Fitting a minibinder to a zebra mussel TIR domain protein

A tyrosine stands out from a helix of the target, a TIR domain-containing protein from Dreissena polymorpha, and a 63-residue minibinder surrounds it with two helices and the loop between them.

Target sequence: MIENQELQYAVFIMFSSKDDEFVRSCVYPKFEEYMHHEINCNRELVDKDFKIGLCILNETIRCTKLSAVIVVILSDNFCKSGFCLQEFDIVFRLGKPIVLMLKGEVDIKKAPQAIKDLFYTYVRIVWRLNDDGENELMNSWINVCYSILELGGNCIVDK

Starting binder: SNKKEKKIYKKFIIKVLKANIKENKKNGKKKIILSEKFKERILKLLKEFGDEEAIELFEAVRQ

Co-folded model of the target and the binder:
Amino acid sequence: MIENQELQYAVFIMFSSKDDEFVRSCVYPKFEEYMHHEINCNRELVDKDFKIGLCILNETIRCTKLSAVIVVILSDNFCKSGFCLQEFDIVFRLGKPIVLMLKGEVDIKKAPQAIKDLFYTYVRIVWRLNDDGENELMNSWINVCYSILELGGNCIVDK
Amino acid sequence: SNKKEKKIYKKFIIKVLKANIKENKKNGKKKIILSEKFKERILKLLKEFGDEEAIELFEAVRQ
Repeated sequence: MIENQELQYAVFIMFSSKDDEFVRSCVYPKFEEYMHHEINCNRELVDKDFKIGLCILNETIRCTKLSAVIVVILSDNFCKSGFCLQEFDIVFRLGKPIVLMLKGEVDIKKAPQAIKDLFYTYVRIVWRLNDDGENELMNSWINVCYSILELGGNCIVDK
Repeated sequence: SNKKEKKIYKKFIIKVLKANIKENKKNGKKKIILSEKFKERILKLLKEFGDEEAIELFEAVRQ
């Protein structure tokens, strides 16, 4: 019933458009280095053919079903965007595993309960500004990849 | 179709294993965090496909 969607991507990255430069410069290149061509995004970041307008939510649903793990870039921008929270709610209800990547300090008190539950349940993946003003991942990138693999494997291998 | 999904996941595993080996050669072996459940799943999957080369990659990575 809920089965038979063939996976095409390892990761679908969900982020606010206001975090585009962060994803483009920091997050996506690392995923591409380790996961080449197995990545998709809810925004046109490196793929120029993202559907526009009212079809954006339908593309999010389709891309979510085609992806093993959903990576949410959690930021104050994300939490302030009604559209991002709507997309998150749809993705959350589809039951895919979700990994949070925190961009800096996020006011979690105002986040939806589903996001709070994820935040407090799992080891947090955190990006912070270093002394040079550049975003730095506080976790080992390779261990982040293994965590994503483990979550995706729960959906694929244990079926 | 389940076989296709497992093949994509296997490809992803191999890419991460190769990246880990490359990093280990450059920077020395570092502690990685792999649950026992995850290790069993990787081996089960790689054996299902008979991918002996990938199994050797995995053994080279794990502690």

All structures and binding outcomes here come from computation, not measurement. Each mutant is compared with the parent sequence, the best design up to that point.

What happens when the binder's first helix receives p.Leu17Arg and p.Ala19Ile? The pair is predicted to be very harmful. In the parent sequence, Leu17 rests on that tyrosine, target Tyr146, and Ala19 on target Tyr34, but the mutant cannot be placed reliably. A buried charge or crowding by isoleucine could be responsible.

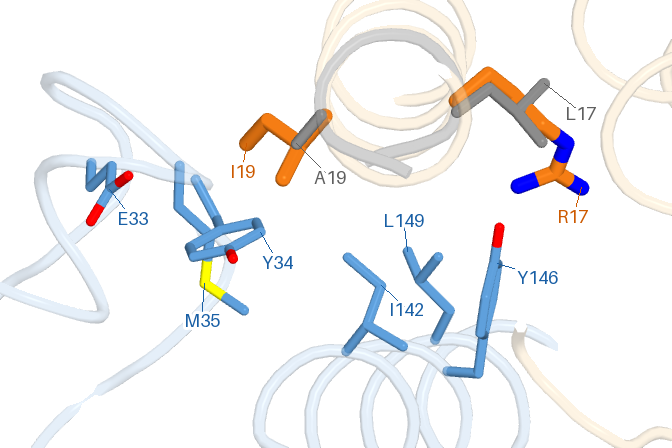
The replacements p.Leu17Arg and p.Ala19Ile are overlaid on the parent pose near target Tyr34 and Tyr146, with old side chains gray, new ones orange and target residues blue. Only one of the repeated predictions is pictured each time, with dashes for its possible hydrogen bonds; some don't hold up in repeat predictions, and the text doesn't count them.

How do p.Phe12Glu and p.Arg41Ser fare? This mutant is expected to be a much weaker binder, and its position is uncertain. Binder Phe12 lies against target Ala10, Met35, Ile148 and Leu149, a greasy patch ill suited to glutamate. Arg41, on the binder's second helix, hydrogen-bonds to target Asn154 and forms a salt bridge with Asp158, which serine cannot reproduce.

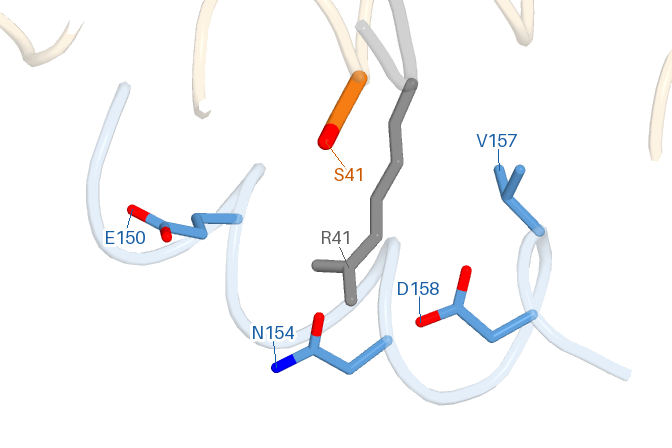
The replacement p.Arg41Ser is overlaid on the parent pose near target Asn154 and Asp158.

What about p.Lys31Arg with p.Phe38Asn? Together they are predicted to be harmless but no improvement, so the parent sequence stays. Binder position 31 only grazes target Asn143 either way. Phe38 covers target Tyr146, Leu149 and Glu150, whereas asparagine keeps only Glu150. The ring seems dispensable here, though a new contact between binder Ile33 and target Asn143 may compensate.

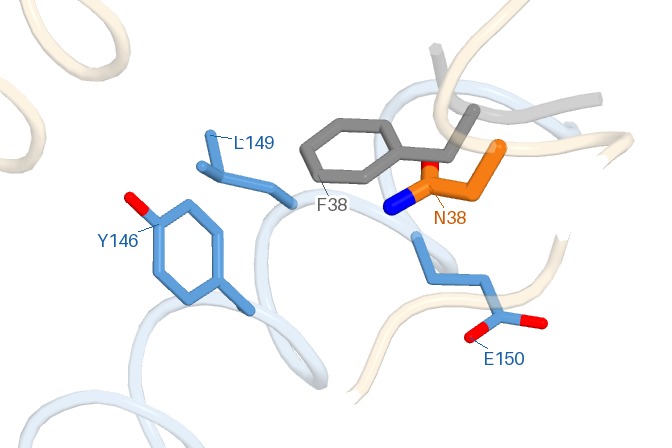
The replacement p.Phe38Asn appears beside target Tyr146, Leu149 and Glu150.

Where do p.Glu23Asp and p.Arg41Pro lead? The mutant is predicted to bind worse, with no dependable placement. Binder Glu23 only brushes target Tyr34 and Ile142. Proline is the likelier cause, since it removes arginine's polar contacts and tends to disrupt helices.

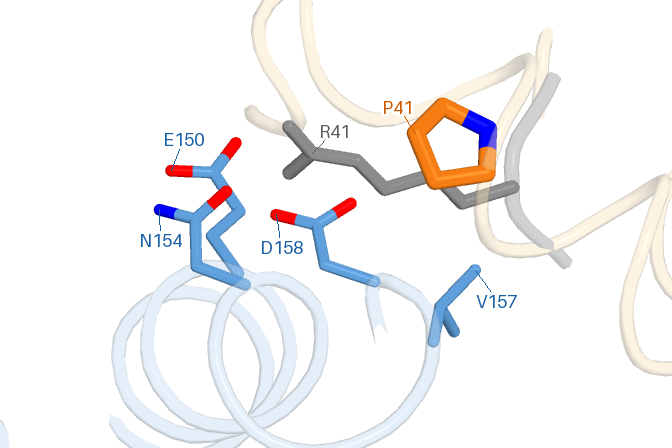
The replacement p.Arg41Pro is shown with target Asn154, Val157 and Asp158.

What does p.Asn20Ala do alone? It is strongly disfavored by the calculation, which finds no convincing bound arrangement. Binder Asn20 lies against target Ile142 and Tyr146 and hydrogen-bonds to the tyrosine. Alanine is shorter and has no side-chain amide, so it probably removes an anchor.

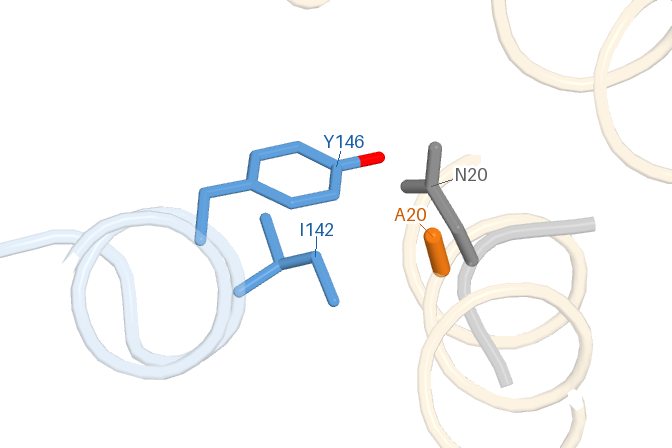
The replacement p.Asn20Ala appears beside target Ile142 and Tyr146.

How does the binder take p.Phe12Leu and p.Arg41Tyr? The pair is computed to be very unfavorable, and the mutant's contacts cannot be trusted. Leucine offers the nonpolar patch less surface, and tyrosine has no charge to pair with target Asp158. Either loss might matter.

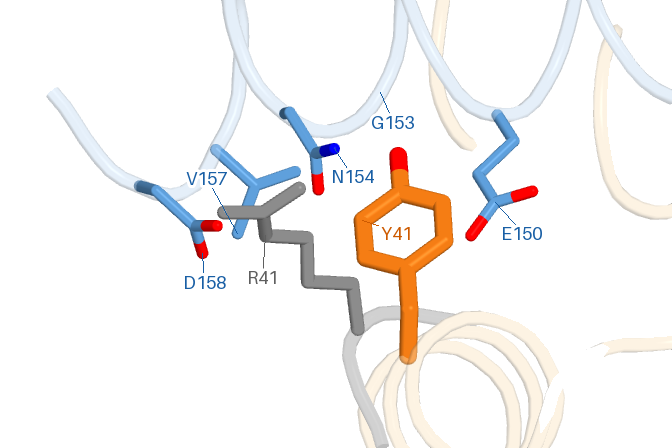
The replacement p.Arg41Tyr is shown with target Asn154, Val157 and Asp158.

What follows from p.Ile21Tyr in the first helix? The mutant is predicted to bind far better and becomes the parent sequence. Neither side chain touches the target consistently, so direct contacts do not explain the gain. Elsewhere, binder Lys4 meets target Glu6, and binder Phe12 trades target Met35 for target Leu7 and Tyr9, while binder Glu5 and Ile13 lose some packing. Tyrosine may act through the binder's own fold.

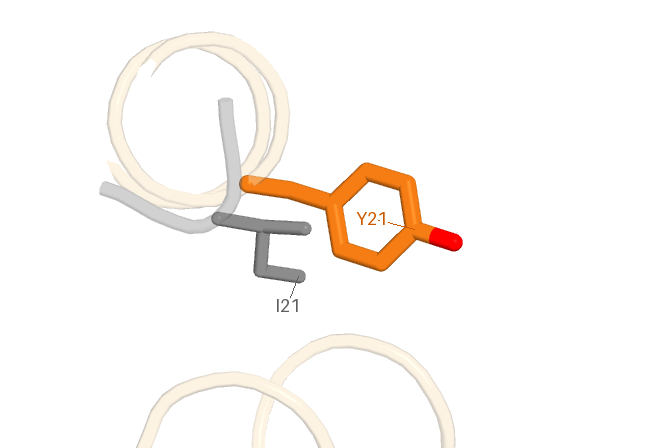
The replacement p.Ile21Tyr has no target residue near enough to draw.

What comes of p.Glu5Asn and p.Lys6Arg? They are predicted to be helpful, and both are carried forward. Binder Glu5 now scarcely reaches the target, whereas Asn5 rests on target Leu7 and hydrogen-bonds to the backbone of Gln5 and Leu7. Binder position 6 moves from target Val157 to Ile156. The amide plausibly secures the target's loop, although neither replacement is tested alone.

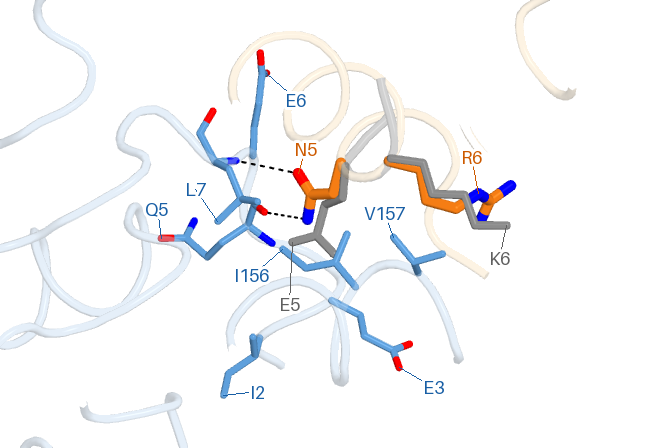
The replacements p.Glu5Asn and p.Lys6Arg appear with target Gln5, Leu7, Ile156 and Val157.

How do p.Phe38Tyr and p.Arg41Leu compare? This mutant is expected to be a much weaker binder, and it shifts on the target. Binder Tyr38 keeps target Glu150 but leaves Tyr146 and Leu149. Leu41 touches target Gly153 and Val157, giving up the hydrogen bond and salt bridge. Because Asn38 was tolerated with the same packing loss, the missing arginine or tyrosine's bulk seems the better explanation.

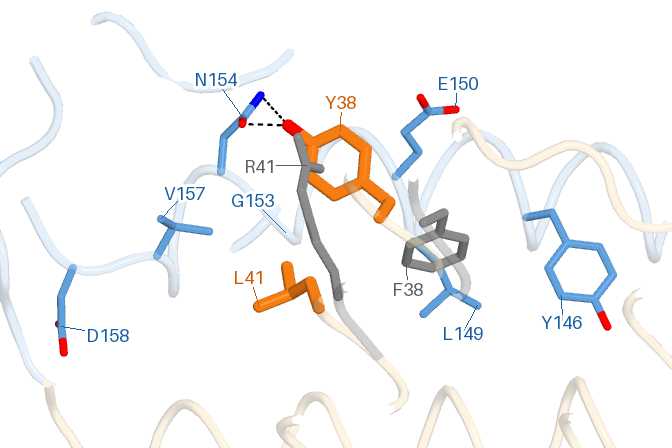
The replacements p.Phe38Tyr and p.Arg41Leu appear with target Glu150, Gly153, Val157 and Asp158.

What is the effect of p.Val16Trp with p.Lys37Phe? The pair is predicted to be very harmful, leaving no credible placement. Binder Val16 nestles among target Met35, Cys145, Tyr146 and Leu149, while Lys37 merely skims target Asp158. Tryptophan is probably too large for valine's space.

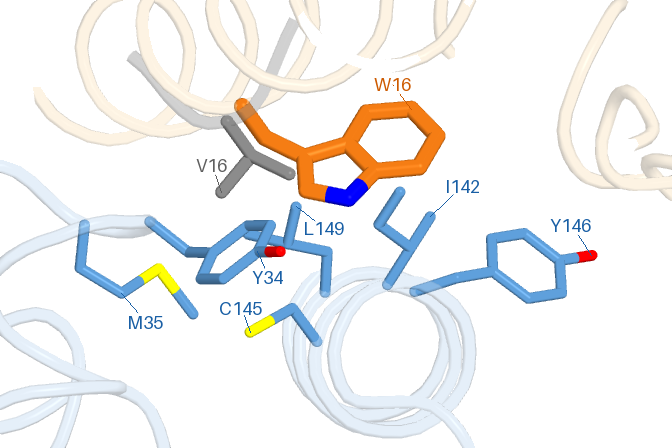
The replacement p.Val16Trp is shown among target Met35, Cys145, Tyr146 and Leu149.

And p.Tyr9Glu with p.Phe12Leu? The mutant is predicted to bind worse. Binder Tyr9 lies along target Leu149, Gly153, Ile156 and Val157, hydrogen-bonding to the backbone of the first two, whereas glutamate hardly reaches Gly153. Binder Leu12 still finds target Ala10, Met35, Glu38 and Leu149, which suggests that the tyrosine is the greater loss.

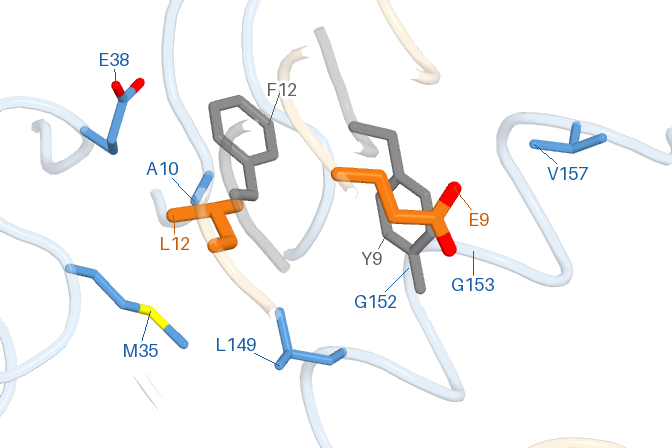
The replacements p.Tyr9Glu and p.Phe12Leu appear with target Ala10, Met35, Leu149 and Gly153.

What do p.Ala19Gln and p.Lys37Arg bring? They are favored by the calculation and join the parent sequence. Binder Gln19 keeps alanine's contact with target Tyr34 and adds a hydrogen bond to Glu33, while Arg37 only brushes target Asn154 and Asp158. The new bond may contribute, even though binder Glu23 now sits near the like charge of target Glu33, but the gain belongs to the pair.

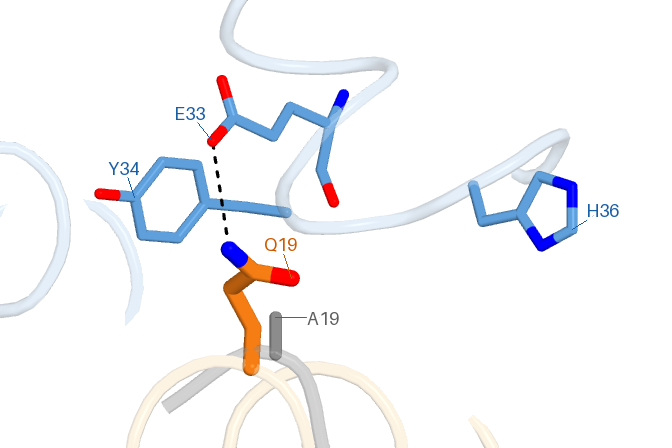
The replacement p.Ala19Gln is shown with target Glu33, Tyr34 and His36.

How about p.Asn20His with p.Ile42Met? The combination is computed to be very unfavorable. Binder His20 preserves asparagine's contacts, including the hydrogen bond, and Met42 newly reaches target Glu150, so these contacts leave the result unexplained. Binder Ile32 and Ile33, however, stop resting on target Tyr146 and Asn143, respectively. Perhaps the new side chains displace the loop.

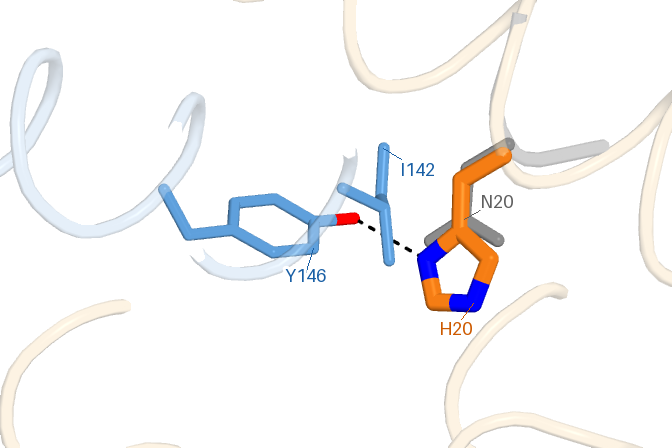
The replacement p.Asn20His appears beside target Ile142 and Tyr146.

What happens with p.Phe12Met and p.Phe38Leu? The mutant is expected to be a weaker binder. Leu38 retains phenylalanine's partners, but Met12 gives up target Tyr9 and Glu38 for Leu149, keeping Ala10. Binder Lys15 also loses its salt bridge to target Glu38. A rigid ring at position 12 may organize this region better than a flexible chain.

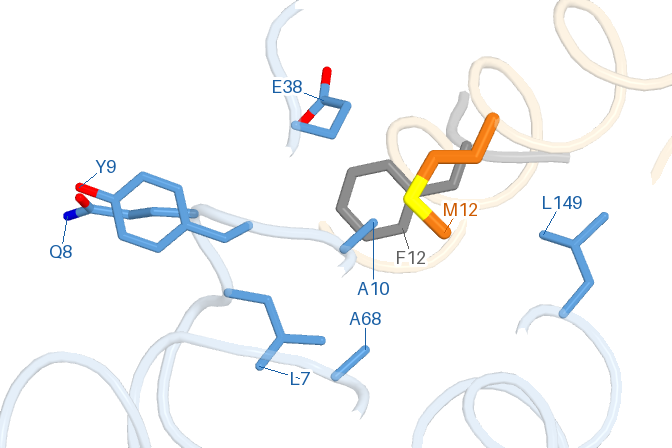
The replacement p.Phe12Met is shown with target Tyr9, Ala10, Glu38 and Leu149.

Does p.Ile8Phe make a difference? It is predicted to be harmful. Binder Ile8 lies on target Glu6 and Leu7, whereas phenylalanine spreads over target Leu7, Gln8 and Tyr9. Binder Lys15 no longer rests against target Glu38, so the broader ring may disturb the neighboring fit.

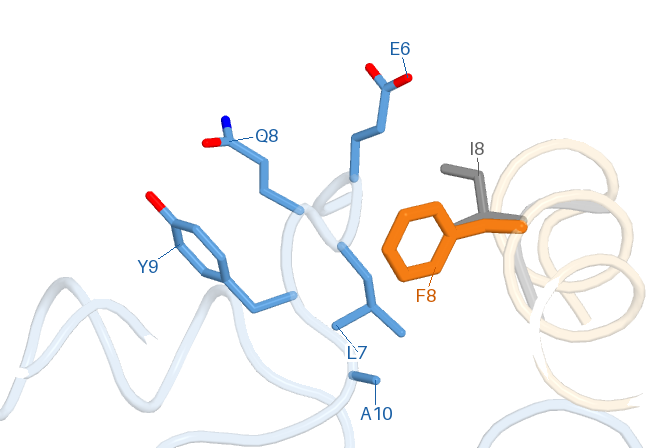
The replacement p.Ile8Phe appears with target Glu6, Leu7, Gln8 and Tyr9.

What if p.Ile8Phe comes with p.Ile33Gly? This mutant is predicted to bind far worse. Binder Phe8 now extends to target Ala10 and Glu38, and binder Phe12 moves toward target Met35 and Leu149. Gly33 keeps the backbone hydrogen bond to target Asn143 but loses isoleucine's packing. The drop exceeds that of p.Ile8Phe alone, suggesting that glycine adds a cost, perhaps by loosening the loop.

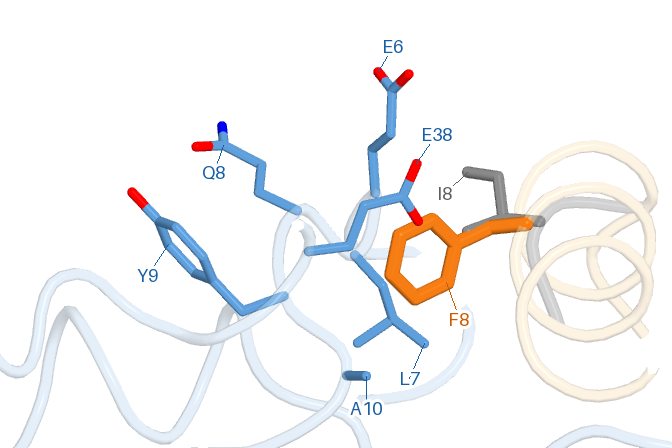
The replacement p.Ile8Phe appears with target Leu7, Gln8, Tyr9, Ala10 and Glu38.

The best design carries p.Glu5Asn, p.Lys6Arg, p.Ala19Gln, p.Ile21Tyr and p.Lys37Arg. It is predicted to bind far better than the start, with a confidently modelled interface.

Final binder: SNKKNRKIYKKFIIKVLKQNYKENKKNGKKKIILSERFKERILKLLKEFGDEEAIELFEAVRQ

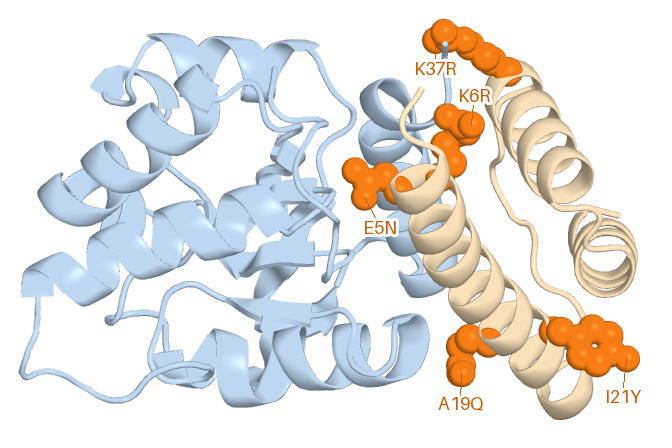
The final complex shows the target in pale blue and the binder in pale orange, with changed side chains as orange spheres.

For this target, the predictions favor a close nonpolar fit around its Tyr146 and Leu149, bordered by polar contacts. In the binder, that means a compact Val16, a nonpolar Leu17, the small amide of Asn20, and aromatic rings at positions 9 and 12. At the edges, they favor positive side chains at binder positions 11 and 15 facing target Glu38 and at 41 facing target Asp158, with amides at 5 and 19 to reach the target's loop backbone and Glu33. Much of this rests on contacts and paired replacements, and the clearest single results support binder Ile8, Asn20 and Tyr21, the last without any steady target contact. The predictions disfavor mutants that add bulk at binder positions 8 or 16, put charge into the nonpolar face, remove Arg41 or reduce Ile33 to glycine.